# Side-chain swaps in a nanobody against a calcium-binding protein

The target was a calcium-binding protein from Actinomycetota, possibly a single domain of it.

Target sequence: MHSDDDLDELIERIAVDAYGDEGYWCFLQAIENETTSPIPATLVGVPVHLTGIDFDGDERRGLVANVERDGHATTISILDIALPDPQQTTAHVIAAYQRWLGLT

Starting nanobody, numbered sequentially along its chain: QVQLVESGGGLVQAGGSLRLSCAASGRTSSINAMGWFRQAPGKEREFVAAINLSDDSTYYADSVKGRFTISRDNAKNTVYLQMNSLKPEDTAVYYCAAHLLTTKDYPLDRRYAYWGQGTQVTVSS

Here is the predicted structure of the unmutated complex.
Amino acid sequence: MHSDDDLDELIERIAVDAYGDEGYWCFLQAIENETTSPIPATLVGVPVHLTGIDFDGDERRGLVANVERDGHATTISILDIALPDPQQTTAHVIAAYQRWLGLT
Amino acid sequence: QVQLVESGGGLVQAGGSLRLSCAASGRTSSINAMGWFRQAPGKEREFVAAINLSDDSTYYADSVKGRFTISRDNAKNTVYLQMNSLKPEDTAVYYCAAHLLTTKDYPLDRRYAYWGQGTQVTVSS
């Protein structure tokens, strides 16, 4: 499901003609389109719920995930969460984001 | 790479009117909606109005409904905020902002990618 060619095709669909930091906004929209929050996730092995995704303009941090556990919410890099099914569409778009950043 | 420049602010007496303009330049085809926010000294920035550029639907904060009207020109490069029946509590710096997402979460300022520098509106009693 996640071949390099598949990811490169997805990146082109998501970020076609994006300029500057517009790529972050394009990926934000793509991930939100595939995600019906809240969804289960883990943060370094700890169960959390992913409640939303944002971009605060800081390219060093990139896209961020809003996560919640036991009524406590925090915001972390989307790269620090894991989804329980790596084949789900949300995980596929996040993989494309990671590849667009040059991390894979 | 969108620049937003507000104009039209100034000093006006209560009950008066002002029209704010926001000119967008650069890669404007990526903008799906335009919004206005305002911030009074010592207060949080608050949503005022937004217009969806694909269908011209409009959205207003309750505090301005019936008094303020958002509109845009045919080229989609300029939006306007007509402010009527102004009150001293409307005094604030008014900011134009560009919403690139297709979501309709217009009151949430964190969802806007580009911001102008603001124009001061002062309503005297």
């Amino acid at each position: 499901m996640h071949s390099d060619d598949d990811l490169d095709e997805l990146i082109e669909r998501i970020a076609v003609d994006a300029y500057g930091d517009e790529g972050y906004w394009c990926f934000l929209q793509a991930i939100e389109n595939e995600t019906t929050s809240p969804i289960p996730a883990t943060l370094v092995g700890v169960p959390v719920h992913l409640t939303g995704i944002d971009f605060d303009g800081d390219e060093r941090r990139g896209l961020v995930a809003n996560v919640e556990r036991d009524g406590h919410a925090t915001t972390i890099s989307i790269l620090d969460i894991a989804l329980p099914d790596p084949q789900q569409t949300t995980a596929h778009v996040i993989a494309a984001y990671q590849r667009w950043l040059g991390l894979t | 790479q969108v620049q937003l420049v507000e104009s039209g602010g100034g000093l006006v007496q209560a009950g008066g009117s002002l029209r704010l303009s926001c000119a967008a330049s650069g890669r404007t085809s990526s903008i799906n909606a335009m919004g206005w926010f305002r911030q009074a000294p010592g207060k949080e920035r608050e949503f005022v109005a937004a217009i969806n550029l694909s269908d011209d639907s409009t959205y207003y904060a309750d505090s301005v409904k019936g008094r303020f009207t958002i509109s845009r020109d045919n080229a989609k490069n300029t939006v306007y905020l007509q402010m009527n029946s102004l009150k001293p509590e409307d005094t604030a710096v008014y900011y134009c902002a560009a919403h690139l997402l297709t979501t309709k979460d217009y009151p949430l300022d964190r969802r806007y990618a580009y911001w102008g520098q603001g124009t001061q509106v002062t309503v005297s009693s």

All structures and binding effects described here were computed, not measured.

## Round 1: L101P and Y112A

With L101P and Y112A in CDR3, the nanobody ranked far lower than its parent, the starting sequence, and could not be reliably placed on the target. Leu101 had rested against Trp25, Leu28 and Gln29 on a target helix, while Tyr112 only grazed Trp25. Proline shortens the hydrophobic reach and constrains the backbone, making it the likelier cause, though neither swap was tested alone.

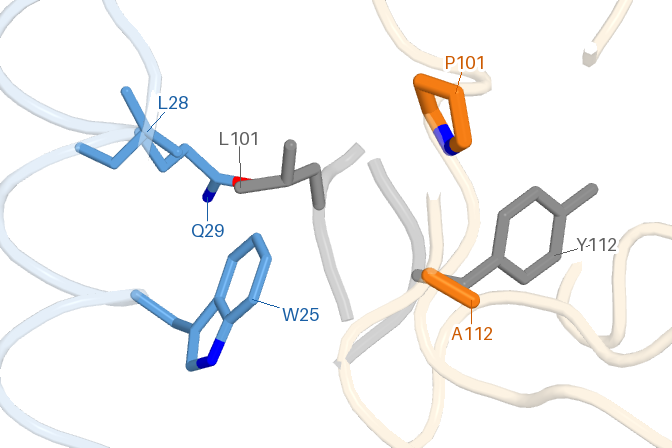
L101P and Y112A overlaid on the parent's pose near target Trp25, Leu28 and Gln29, with old side chains gray, new ones orange and target residues blue. In every panel, a dashed line is a polar contact in that particular model; the discussion ignores those that don't recur across predictions.

## Round 2: T103V and R111K

The CDR3 pair T103V and R111K ranked far lower, with no dependable binding pose. Thr103 had only brushed target Glu32, but Arg111 had formed salt bridges with target Glu32 and Asp54 and hydrogen-bonded to the backbone of Ile53. Lysine keeps the charge but lacks arginine's broad guanidinium group, so it may have been unable to serve these partners together. The valine could also have contributed.

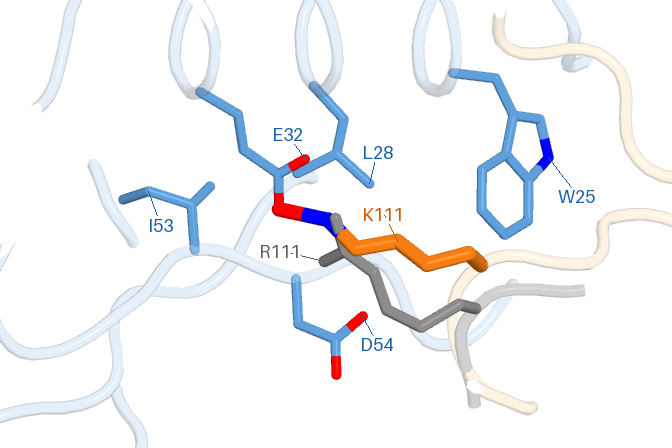
R111K with target Trp25, Leu28, Glu32, Ile53 and Asp54.

## Round 3: Y114G

On its own, Y114G ranked far lower and left the complex uncertain. Tyr114 in CDR3 had hydrogen-bonded to Asp21 in a target loop. Glycine has no side chain to reach that carboxylate, and its flexibility may also have loosened CDR3.

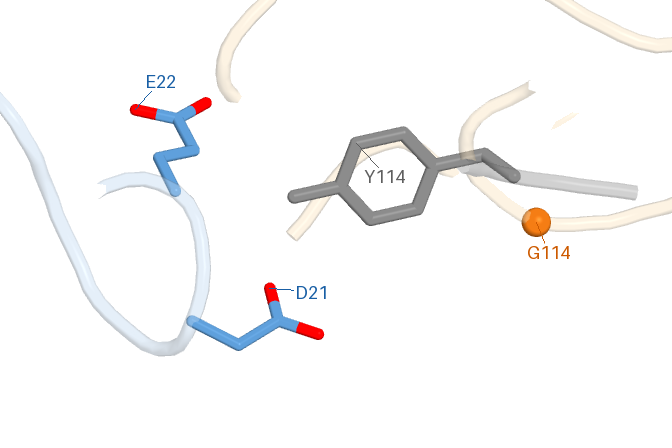
Y114G overlaid on the parent's pose beside target Asp21 and Glu22.

## Round 4: S30R and M34T

Swapping in S30R and M34T in CDR1 produced a design that ranked higher and became the parent sequence. Ser30 had scarcely reached target Glu22. Arg30 lay against that residue, formed a salt bridge with it and hydrogen-bonded to the backbone of target Val16. The binder's Arg27 also settled against Glu22.

Position 34 had no lasting target contact as methionine or threonine. The gain therefore probably came from a long, positive side chain meeting an acidic patch, although S30R was not isolated.

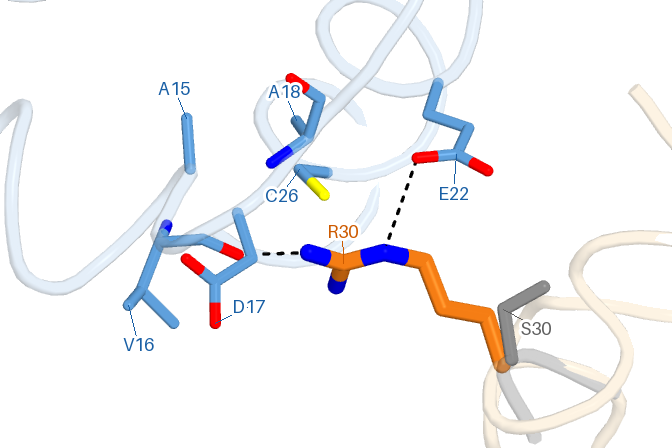
S30R among target Ala15, Val16, Asp17, Ala18, Glu22 and Cys26.

## Round 5: S29F and Y114R

S29F in CDR1 with Y114R in CDR3 ranked higher, and both were carried forward. Arg114 replaced tyrosine's hydrogen bond to target Asp21 with a salt bridge. Phe29 lightly touched target Asp17, where serine had made no steady contact, and the binder's Arg30 gained a hydrogen bond to that residue's backbone.

Read alongside the glycine result, this suggested that position 114 needed a side chain able to engage Asp21. Either swap could have supplied the improvement.

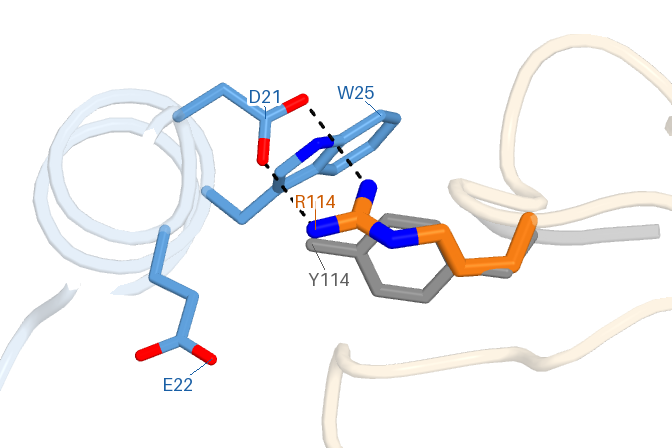
Y114R with target Asp21, Glu22 and Trp25.

## Round 6: R110Y

The single CDR3 swap R110Y ranked far lower than the parent sequence, and no trustworthy pose emerged. Arg110 had formed a salt bridge with Asp54 on a target strand. Tyrosine can donate a hydrogen bond but offers no positive charge, so losing the charge pairing plausibly explained the drop.

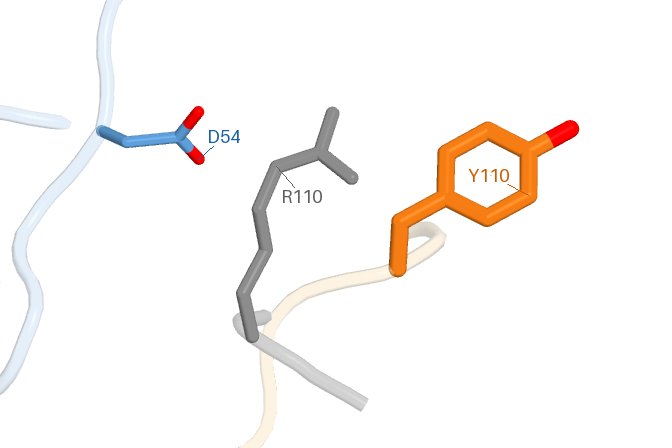
R110Y overlaid on the parent's pose next to target Asp54.

## Round 7: L100Q and Y112F

Combining L100Q and Y112F in CDR3 gave a design that ranked far lower and lacked a credible docking arrangement. Leu100 had pressed against target Trp25, which Tyr112 only skimmed. Phenylalanine merely removed a hydroxyl, whereas glutamine put a polar amide where a hydrocarbon had met the indole ring. L100Q seemed the more disruptive swap, but the pairing left that unproven.

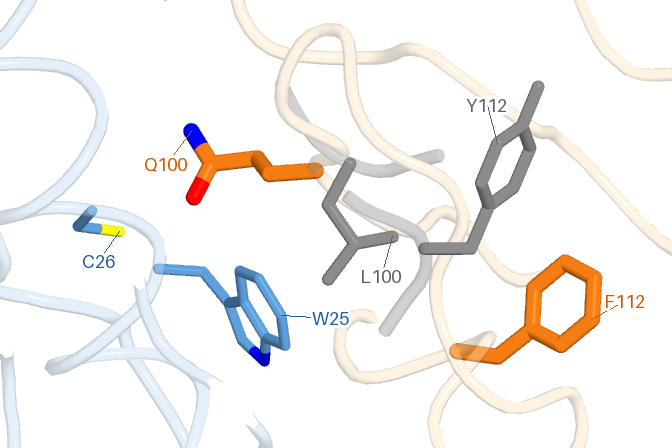
L100Q and Y112F near target Trp25 and Cys26.

## Round 8: T103S

T103S ranked higher and joined the parent sequence. In CDR3, Thr103 had made glancing contact with target Gln29 and Glu32, and Ser103 retained only the touch on Glu32. Dropping a methyl group may have eased the loop's fit beside the helix, but the contacts did not explain the gain.

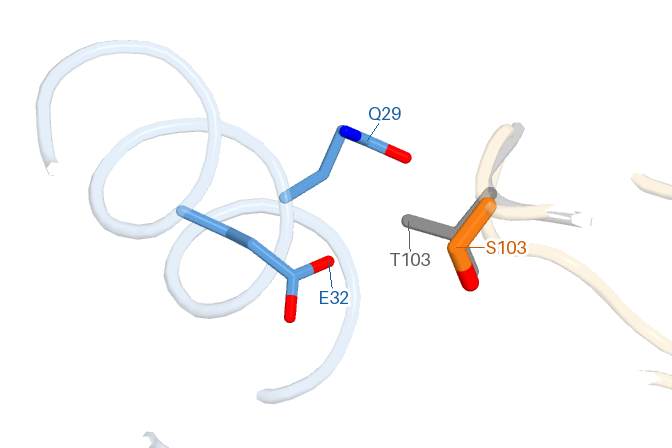
T103S beside target Gln29 and Glu32.

## Round 9: L101D and R111N

A variant carrying L101D and R111N in CDR3 ranked far lower, and its position on the target was unresolved. Aspartate put a negative charge where Leu101 had covered target Trp25, Leu28 and Gln29. Asparagine, short and neutral, could not reproduce Arg111's salt bridges to target Glu32 and Asp54. Either loss might have been enough, and both swaps made the binder more negative against an acidic surface.

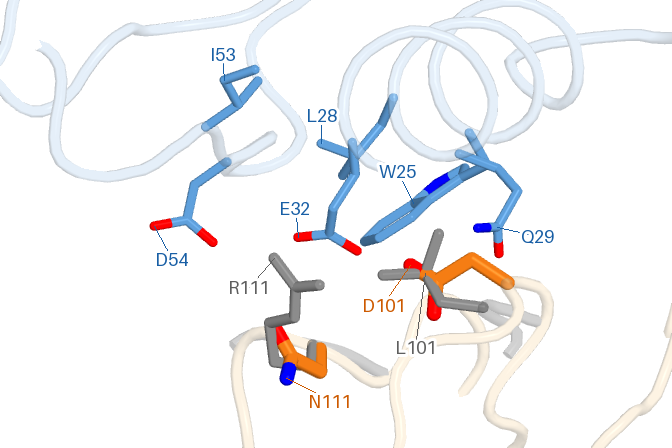
L101D and R111N overlaid on the parent's pose, with target Trp25, Leu28, Gln29, Glu32, Ile53 and Asp54.

## Round 10: R110G and R111I

Replacing neighboring CDR3 arginines through R110G and R111I ranked far lower, with no convincing pose. Both had paired with target Asp54, and Arg111 had also engaged Glu32 and the Ile53 backbone. Neither glycine nor isoleucine has a side chain capable of those interactions. The result fitted a need for positive charge here, without separating the two positions.

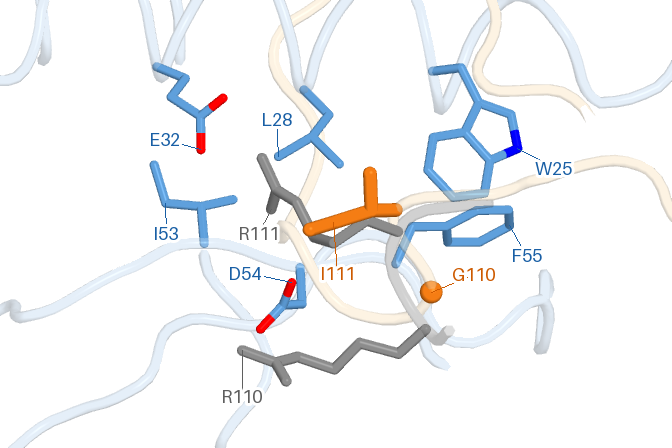
R110G and R111I overlaid on the parent's pose, with target Trp25, Leu28, Glu32, Ile53, Asp54 and Phe55.

## Round 11: S103R

S103R ranked lower, so serine stayed at this CDR3 position. Where Ser103 had just grazed target Glu32, Arg103 formed salt bridges with Glu32 and Asp54 and hydrogen-bonded to the Ile53 backbone. These were the partners that Arg111 already served in the parent sequence.

Elsewhere, the binder's Gln1 and Val2 gained hydrogen bonds to target Asp17 and Glu22 respectively, and Arg30 leaned against target Cys26. However, the binder's Arg27 lost its hydrogen bond to the Asp17 backbone and its close fit against Tyr19 and Glu22. The bulky arginine may have shifted the nanobody, trading a useful CDR1 arrangement for redundant contacts.

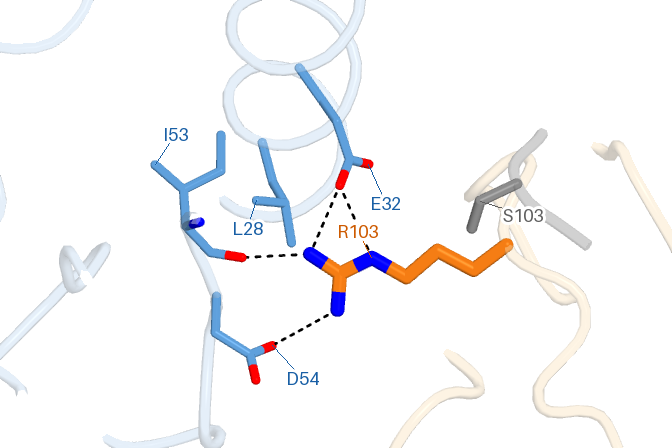
S103R with target Leu28, Glu32, Ile53 and Asp54.

## Round 12: F29N and R30L

The CDR1 swaps F29N and R30L ranked far lower and yielded no reliable complex. Phe29 had been marginal against target Asp17, whereas Arg30 had hydrogen-bonded to the Val16 and Asp17 backbones and paired with Glu22. Leucine's side chain can do none of this, which pointed to R30L as the likelier cause.

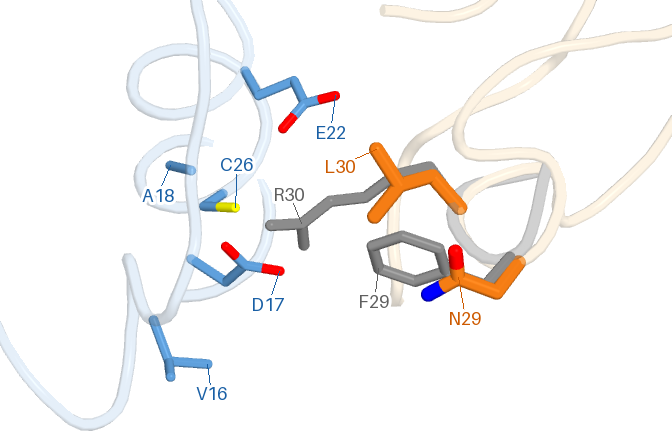
F29N and R30L overlaid on the parent's pose, with target Val16, Asp17, Ala18, Glu22 and Cys26.

## Round 13: R27H and R111S

With R27H in CDR1 and R111S in CDR3, the design ranked far lower and could not be docked with any certainty. Arg27 had formed salt bridges with target Asp17 and Glu22, hydrogen-bonded to the Asp17 backbone and lain against Tyr19 and Glu22. Histidine is shorter and mostly neutral, and serine could not span target Glu32, Ile53 and Asp54 as Arg111 had. Both acidic patches probably suffered, in unknown proportions.

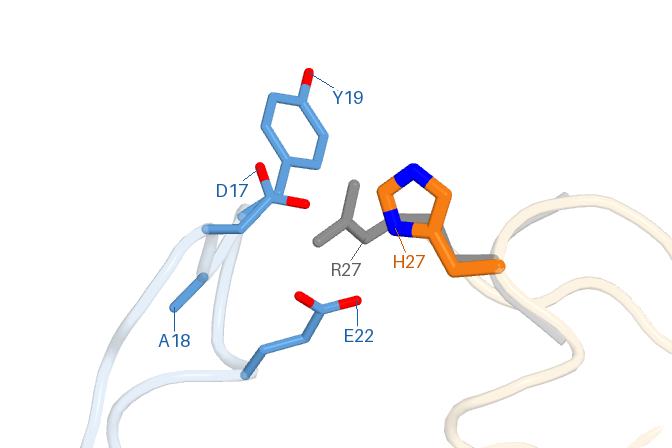
R27H overlaid on the parent's pose, with target Asp17, Ala18, Tyr19 and Glu22.

## Round 14: T102E and A113Q

T102E together with A113Q, both in CDR3, ranked far lower, leaving the binding mode undefined. Thr102 had nestled against target Gln29, hydrogen-bonding through both backbone and side chain, and Ala113 had sat against target Trp25. Glutamate may have been repelled by the acidic target, while glutamine may have crowded the tryptophan.

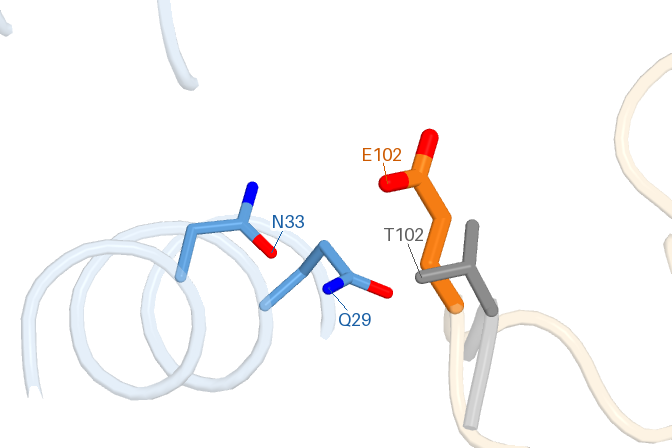
T102E overlaid on the parent's pose beside target Gln29 and Asn33.

## Round 15: N32K and Y112W

N32K in CDR1 with Y112W in CDR3 ranked higher and became the parent sequence. Neither new side chain held a steady target contact: Asn32 had had none either, and Tyr112's faint touch on target Trp25 disappeared. The binder's Arg111 came to rest against target Asp54, while Arg27 lost its salt bridge to target Asp17 and Thr102 kept only its backbone hydrogen bond to target Gln29.

These shifts did not account for the gain. Lysine's charge might have complemented the target from a distance, or tryptophan might have supported CDR3.

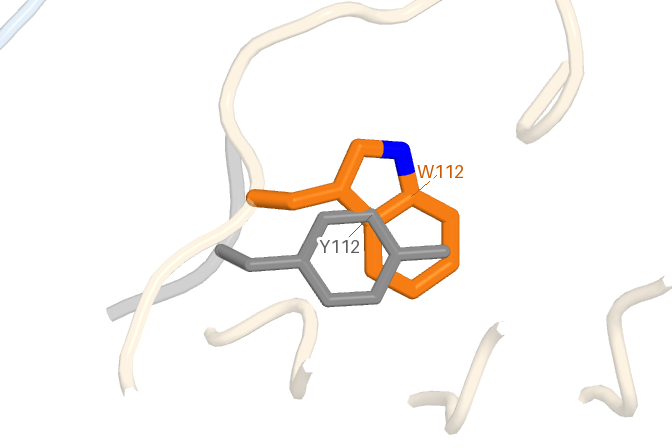
Y112W, with no target residue close enough to be drawn.

## Round 16: R27K and R111N

The pair R27K in CDR1 and R111N in CDR3 ranked far lower, without a dependable pose. Arg27 had engaged target Glu22, Tyr19 and the Asp17 backbone, and Arg111 had engaged target Glu32, Asp54 and the Ile53 backbone. Lysine kept the charge but changed the hydrogen-bonding geometry, while asparagine gave up charge and reach. Since R111N had appeared in another failing pair, the cost of R27K itself remained unknown.

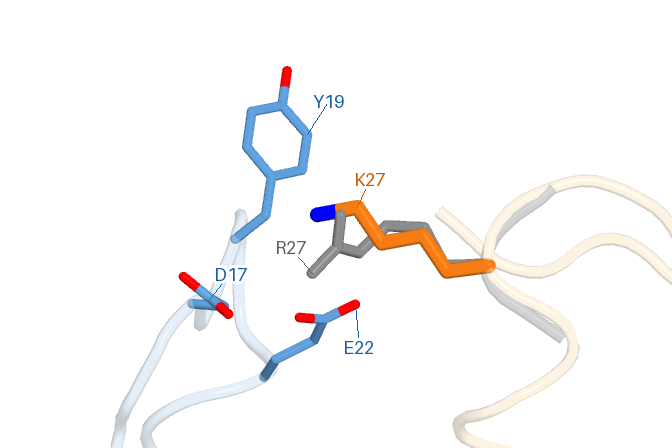
R27K overlaid on the parent's pose, with target Asp17, Tyr19 and Glu22.

## The best design and what the target favors

The best design came from round 15 and carried S29F, S30R, N32K, M34T, T103S, Y112W and Y114R. It ranked far higher than the start, with a confidently predicted interface.

Final sequence: QVQLVESGGGLVQAGGSLRLSCAASGRTFRIKATGWFRQAPGKEREFVAAINLSDDSTYYADSVKGRFTISRDNAKNTVYLQMNSLKPEDTAVYYCAAHLLTSKDYPLDRRWARWGQGTQVTVSS

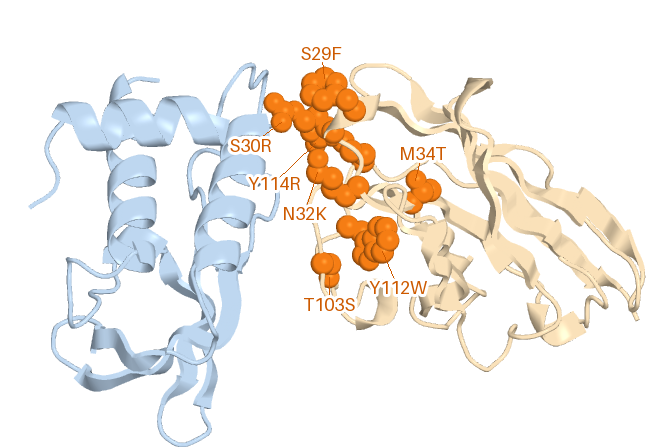
The final complex, with the target pale blue, the binder pale orange and the side chains that differ from the start as orange spheres.

The predictions favored a hydrophobic center flanked by arginines. At the center, the binder's Leu100, Leu101 and small Ala113 met target Trp25, with Leu101 extending to Leu28 and Gln29 and the backbone of Thr102 hydrogen-bonding to Gln29. On one side, the binder's Arg27 and Arg30 paired with target Glu22 and reached the loop backbone at Val16 and Asp17, while Arg114 paired with Asp21. On the other, Arg111 joined target Glu32, Ile53 and Asp54. Every variant lacking Arg111 ranked far lower, though each carried a second swap. Arg110 also appeared worth keeping, even though its salt bridge was not among the final contacts.

The predictions argued against polar or acidic replacements in the center, proline at 101, glycine at 114 and loss of these arginines. Extra positive charge was not always favored: at 103, small serine beat both threonine and arginine. The binder's Asp109 remained close to the like-charged target Glu32, an untested place to seek better predicted affinity.